Fitting a nanobody to a NUDIX domain-containing protein

This site on a NUDIX domain-containing protein from a Phycisphaerae bacterium mixes acidic and basic side chains with aromatic rings and exposed backbone. A binder must cover the nonpolar surface while compensating the polar groups it strips of water. All structures and binding outcomes here come from computation, not measurement.

Target sequence: MRLRRPATIYVQEGTFVPDRSSLDEVDSRFTKLCKQNPAVYDGRILHVLGVHRNGHGGANIHAMECAYRFYAVQTESYDLGIRPLGVKGITMFKTSYLWGKRSRHVHQYKQAWEYVPAGCVEPGKQPDDAILQELQEEVGLAVTGNPIQVGIVFDEHARTWELIYKLESSSGTVCKNDEYEEIQWISGDKLPSGRSPIAEIMLGYA

Starting nanobody: QVQLQESGGGLVQPGGSLRLSCAASGTTLEYSSVGWYRQAPGKERELVASIKGFFETYYAESVEGRFTISRDNVKNTLYLQMNSLKPEDTAMYYCRDRRTNSWGQGTQVTVSS

Numbering is sequential along each chain, without an antibody scheme. Mutations belong to the binder, and the residues they contact belong to the target. Each design is made from, and compared with, the incumbent, the best so far.

The first design is F54P/E56D. In CDR2, F54 pairs backbones with Y41 and rests against Y41, G43, I45 and Y68, while E56 forms a salt bridge with R102. Is this variant predicted to be the better binder?

Prediction: No, far worse, so the starting sequence stays. No reliable complex emerges. Proline probably cannot fill the ring's space, and the shorter aspartate may struggle to reach R102.

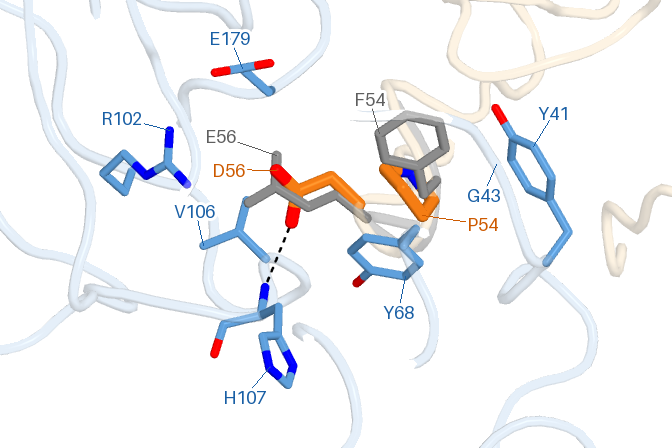
F54P/E56D near target Y41, Y68 and R102, with old side chains gray, new ones orange and target residues blue. Dashes in these pictures mark polar contacts in a single prediction; a bond that most other predictions lack is treated as absent in the text.

In CDR1, E30 lies against Y41, while Y31 touches E122 and hydrogen-bonds to the R44 backbone. Tag E30F/Y31H as better, worse or a tie.

Prediction: Better, and it becomes the incumbent. F30 still meets Y41, H31 hydrogen-bonds to E122, and the binder's R71 gains a bond to the A39 backbone. Ring packing and the new polar contacts could each contribute.

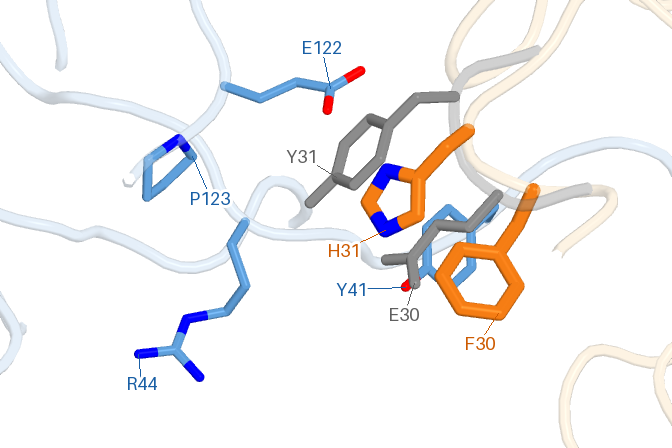
Y31H/E30F with target Y41, R44 and E122.

Next comes F54Y/F55V/Y58F. F54 now also reaches C120, the backbone of F55 bonds to N37, and Y58 leans on E179. Is complex formation favoured or disfavoured?

Prediction: Favoured, and all three mutations carry forward. Y54 keeps the ring contacts and adds a hydrogen bond to the R44 backbone, plausibly through its hydroxyl. V55 nestles against V40 and Y68, and F58 adds S103 and V106. The binder's Y37 also bonds to D178, and its K52 to E134 and the A118 backbone. No mutation can claim sole credit.

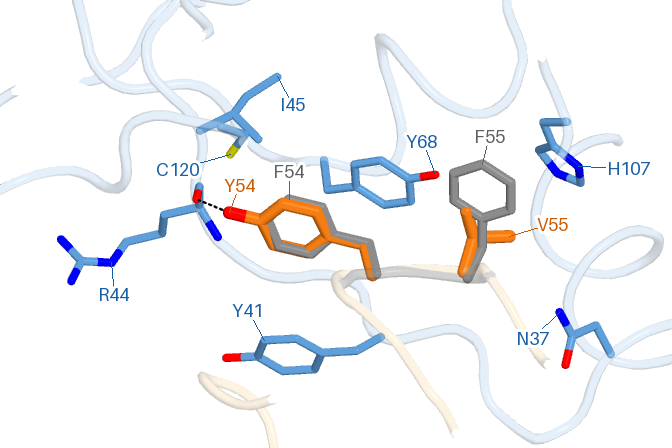
F54Y/F55V with target N37, Y41, R44 and Y68.

Y54 sits among Y41, G43, I45, Y68 and C120. In CDR3, R98 bonds to the E137 and K176 backbones and pairs with D178. Suppose Y54S/R98H were present. Would the binder become poorer?

Prediction: Yes, far poorer, with no dependable pose. Serine likely leaves the pocket empty, and histidine lacks arginine's reach and steady charge.

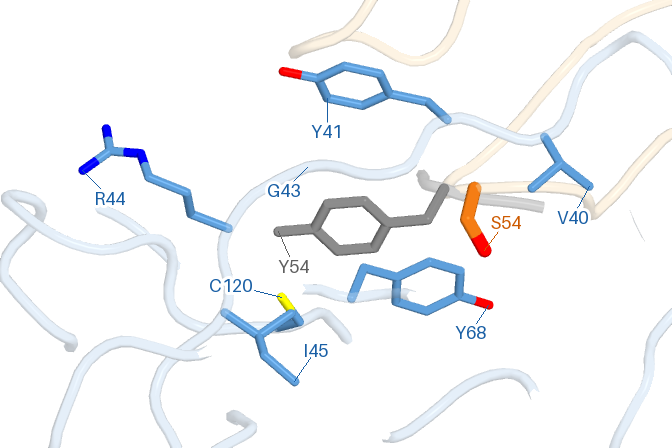
Y54S laid onto the incumbent's pose, with target Y41, I45 and Y68.

F58G/R98Y replaces that same arginine and the ring lying on S103, V106 and E179. Does it compromise binding?

Prediction: Yes, severely. G58 only grazes D178, and Y98 touches E137 without arginine's polar bonds. Lost packing and lost charge may both matter.

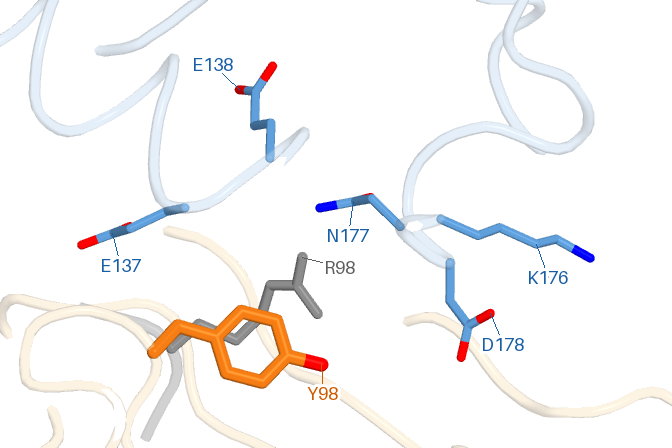
R98Y with target E137, K176 and D178.

Y54F/E56R/R98H alters the tyrosine bonded to R44, the glutamate paired with R102 and the arginine paired with D178. Is it predicted to be the better binder?

Prediction: No, worse. F54 loses the R44 bond, and H98 hardly reaches the target. R56 finds a salt bridge with E179 but sits near R102, where repulsion is likely.

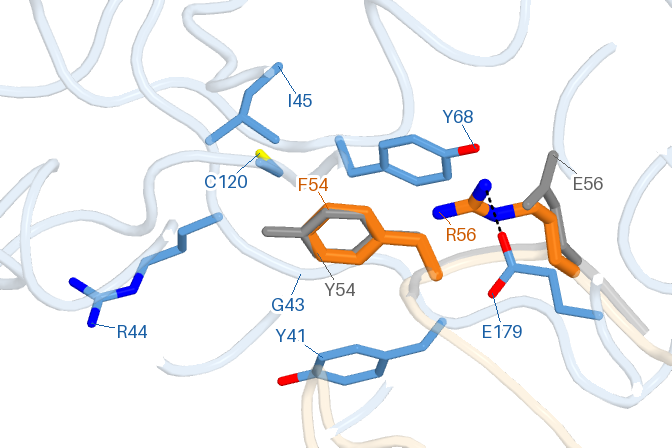
Y54F/E56R with target Y41, R44 and E179.

F30 rests on Y41, S50 hydrogen-bonds to D178, and F58 covers S103, V106 and E179. Tag F30S/S50N/F58Y as better, worse or a tie.

Prediction: Worse. S30 still touches Y41, N50 bonds to E179 instead, and Y58 leaves S103. The binder's Y37 also releases D178, so weaker pairing with that aspartate may be the cost.

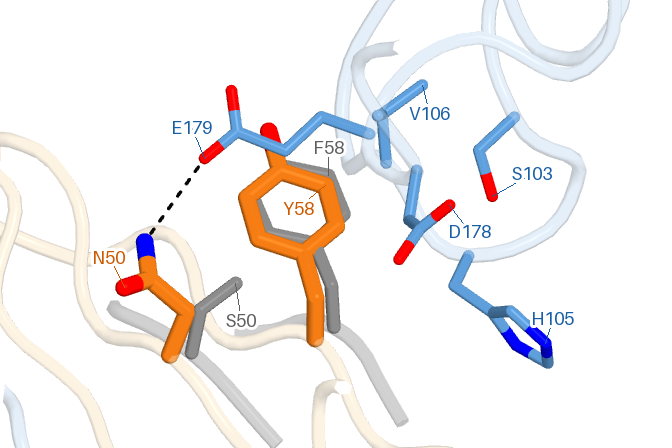
F58Y/S50N with target S103, D178 and E179.

S50T/R99L changes the serine bonded to D178 and an arginine that bridges E122 and E137, close to K125. Is complex formation favoured or disfavoured?

Prediction: Disfavoured. T50 scarcely meets D178, and L99 keeps only the Q133 contact. Leaving the glutamates without their positive partner probably outweighs any relief of repulsion from K125.

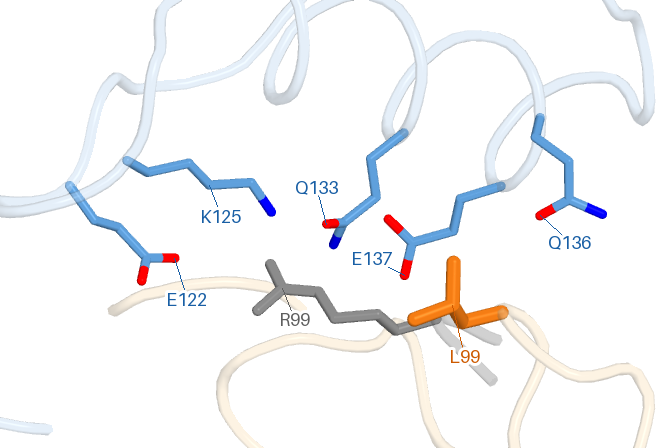
R99L with target E122, Q133 and E137.

H31 bonds to E122, while K52 engages E134, E138, E179 and the A118 backbone. Suppose H31M/K52Y were present. Would the binder become poorer?

Prediction: Yes, much poorer, and the model cannot place it with confidence. A bulky, neutral ring seems ill suited to the acidic cluster, though methionine also gives up histidine's hydrogen bonding.

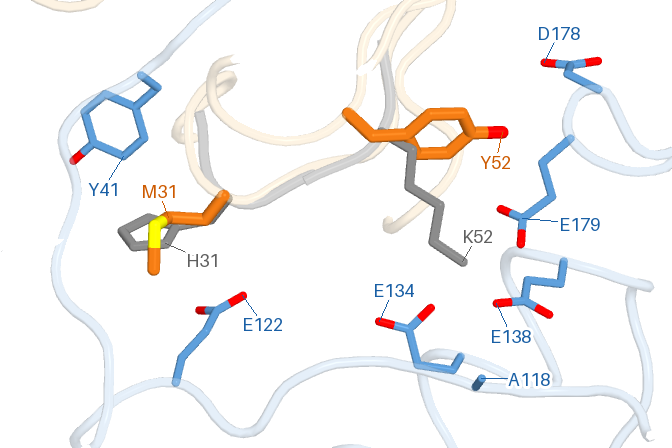
K52Y/H31M laid onto the incumbent's pose, with target E122, E134 and E138.

Y54P/F58Y replaces the pocket tyrosine and the ring beside V106. Does it compromise binding?

Prediction: Yes, heavily. P54 retains the backbone bond with Y41 but packs only against Y68, and Y58 shifts toward H105. Backbone pairing apparently cannot make up for an underfilled pocket.

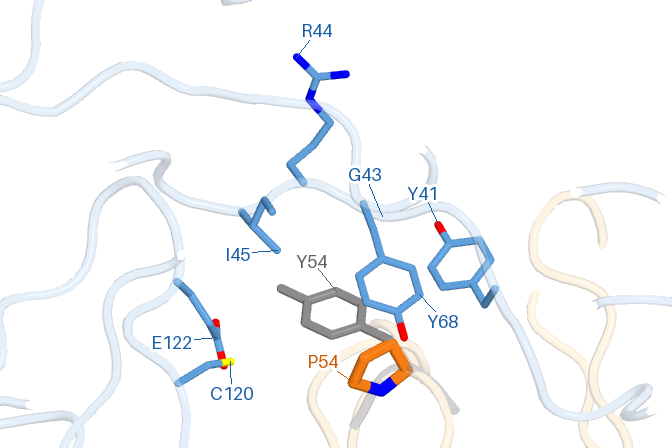
Y54P with target Y41, I45 and Y68.

Y54I/V55F/F58Y changes those two positions along with the valine against V40 and Y68. Is it predicted to be the better binder?

Prediction: No, far worse. I54 touches only Y68 and loses the Y41 backbone bond. F55 trades V40 for H107 and releases N37, while Y58 lies on D178 and E179. Branching at 54 or bulk at 55 may unseat the loop.

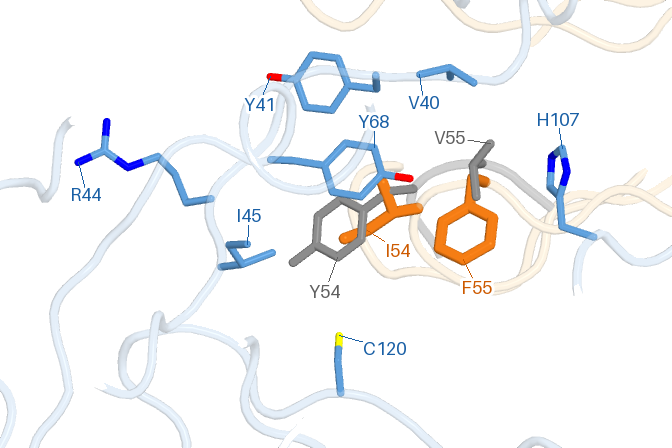
Y54I/V55F with target V40, Y41, Y68 and H107.

Y54M/R98Y again replaces the pocket tyrosine and the arginine paired with D178. Tag it as better, worse or a tie.

Prediction: Worse. M54 preserves the backbone pairing and much of the packing but misses R44 and C120. Y98 touches E137 and N177 without a salt bridge. Flexible methionine seems a partial substitute for the ring.

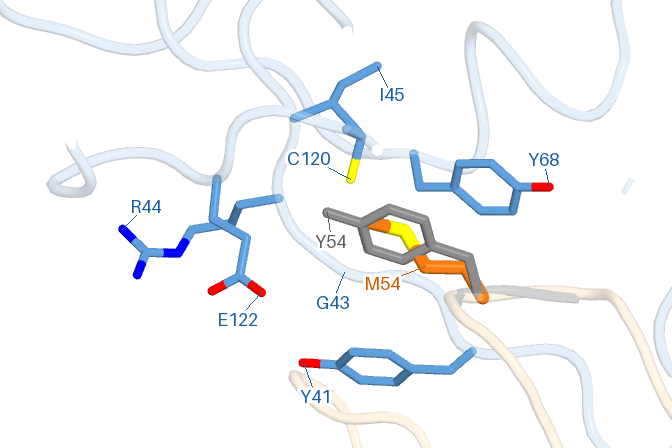
Y54M with target Y41, G43, I45 and Y68.

Y54W/T57R changes the pocket tyrosine and a threonine that just brushes N37, A39 and H105. Is complex formation favoured or disfavoured?

Prediction: Strongly disfavoured, with no trustworthy pose. Tryptophan may overfill the pocket, but the added arginine could equally be responsible.

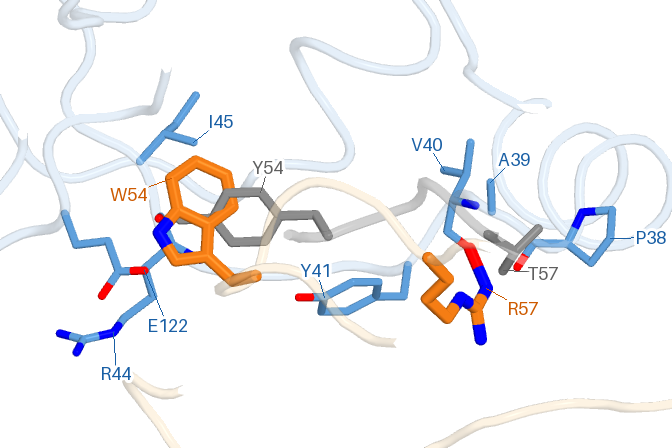
Y54W/T57R with target A39, Y41 and I45.

F30 lies on Y41, V55 on V40 and Y68, and F58 on S103, V106 and E179. Suppose F30G/V55A/F58I were present. Would the binder become poorer?

Prediction: No, better, and this is the new incumbent. A55 keeps valine's contacts, G30 nearly leaves Y41, and I58 retains only E179. The binder's H31 now meets Y41, and its R71 pairs backbones with P38. Smaller side chains may let it settle differently, though the contacts do not clearly explain the gain.

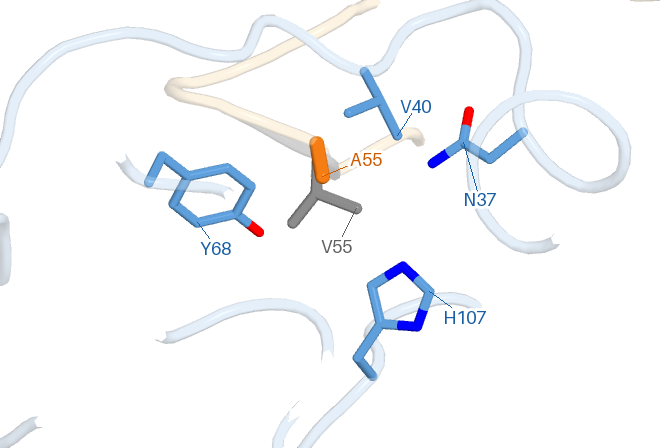
V55A with target N37, V40 and Y68.

G30 skims Y41, A55 sits against V40 and Y68, and E56 pairs with R102 near E179. Does G30L/A55Y/E56R compromise binding?

Prediction: Yes, greatly. L30 packs against Y41, but Y55 keeps only the backbone bond to N37, and R56 swaps R102 for E179. The binder's K52 loses its A118 bond, and its R71 the P38 pairing. Added bulk and reversed charge are both plausible causes.

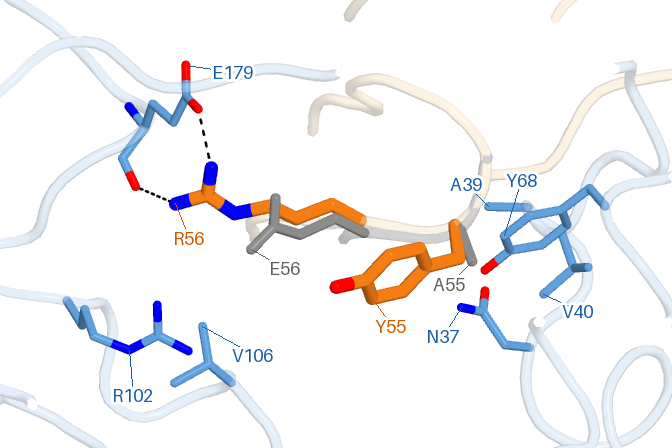
A55Y/E56R with target V40, Y68, R102 and E179.

The best design overall carries E30G/Y31H/F54Y/F55A/Y58I. It is predicted to bind far better than the start, with a confidently modelled interface.

Final sequence: QVQLQESGGGLVQPGGSLRLSCAASGTTLGHSSVGWYRQAPGKERELVASIKGYAETIYAESVEGRFTISRDNVKNTLYLQMNSLKPEDTAMYYCRDRRTNSWGQGTQVTVSS

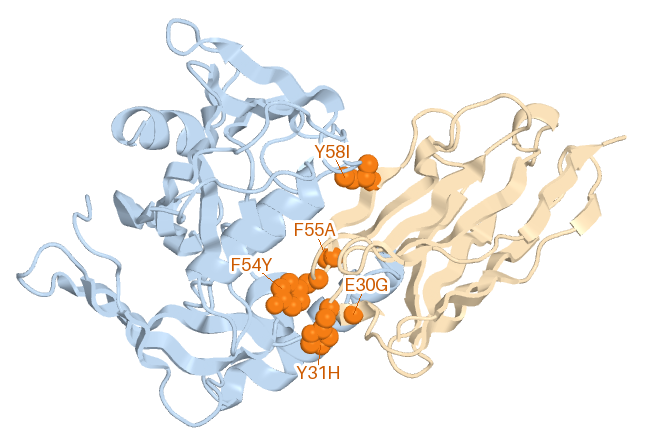
The final complex, with the target pale blue, the binder pale orange and side chains differing from the start as orange spheres.

The predictions favour an interface centred on CDR2. Binder position 54 suits tyrosine, which packs among the target's G43, I45, Y68 and C120 and bonds to the R44 backbone while its own backbone pairs with Y41. Position 55 suits alanine or valine against V40 and Y68. Charges should complement the target, with K52 at E134, E138 and E179, E56 at R102, and R99 at E122 and E137. The binder's H31 and Y37 supply hydrogen bonds, finally to Y41 and D178. Position 30 can be small, and isoleucine serves at 58.

The predictions argue against proline, serine, isoleucine or tryptophan at 54, large rings at 55, arginine at 56, glycine at 58, and removing the positive charge at 52, 98 or 99. Every mutation was tested alongside others, so these individual preferences remain inferences.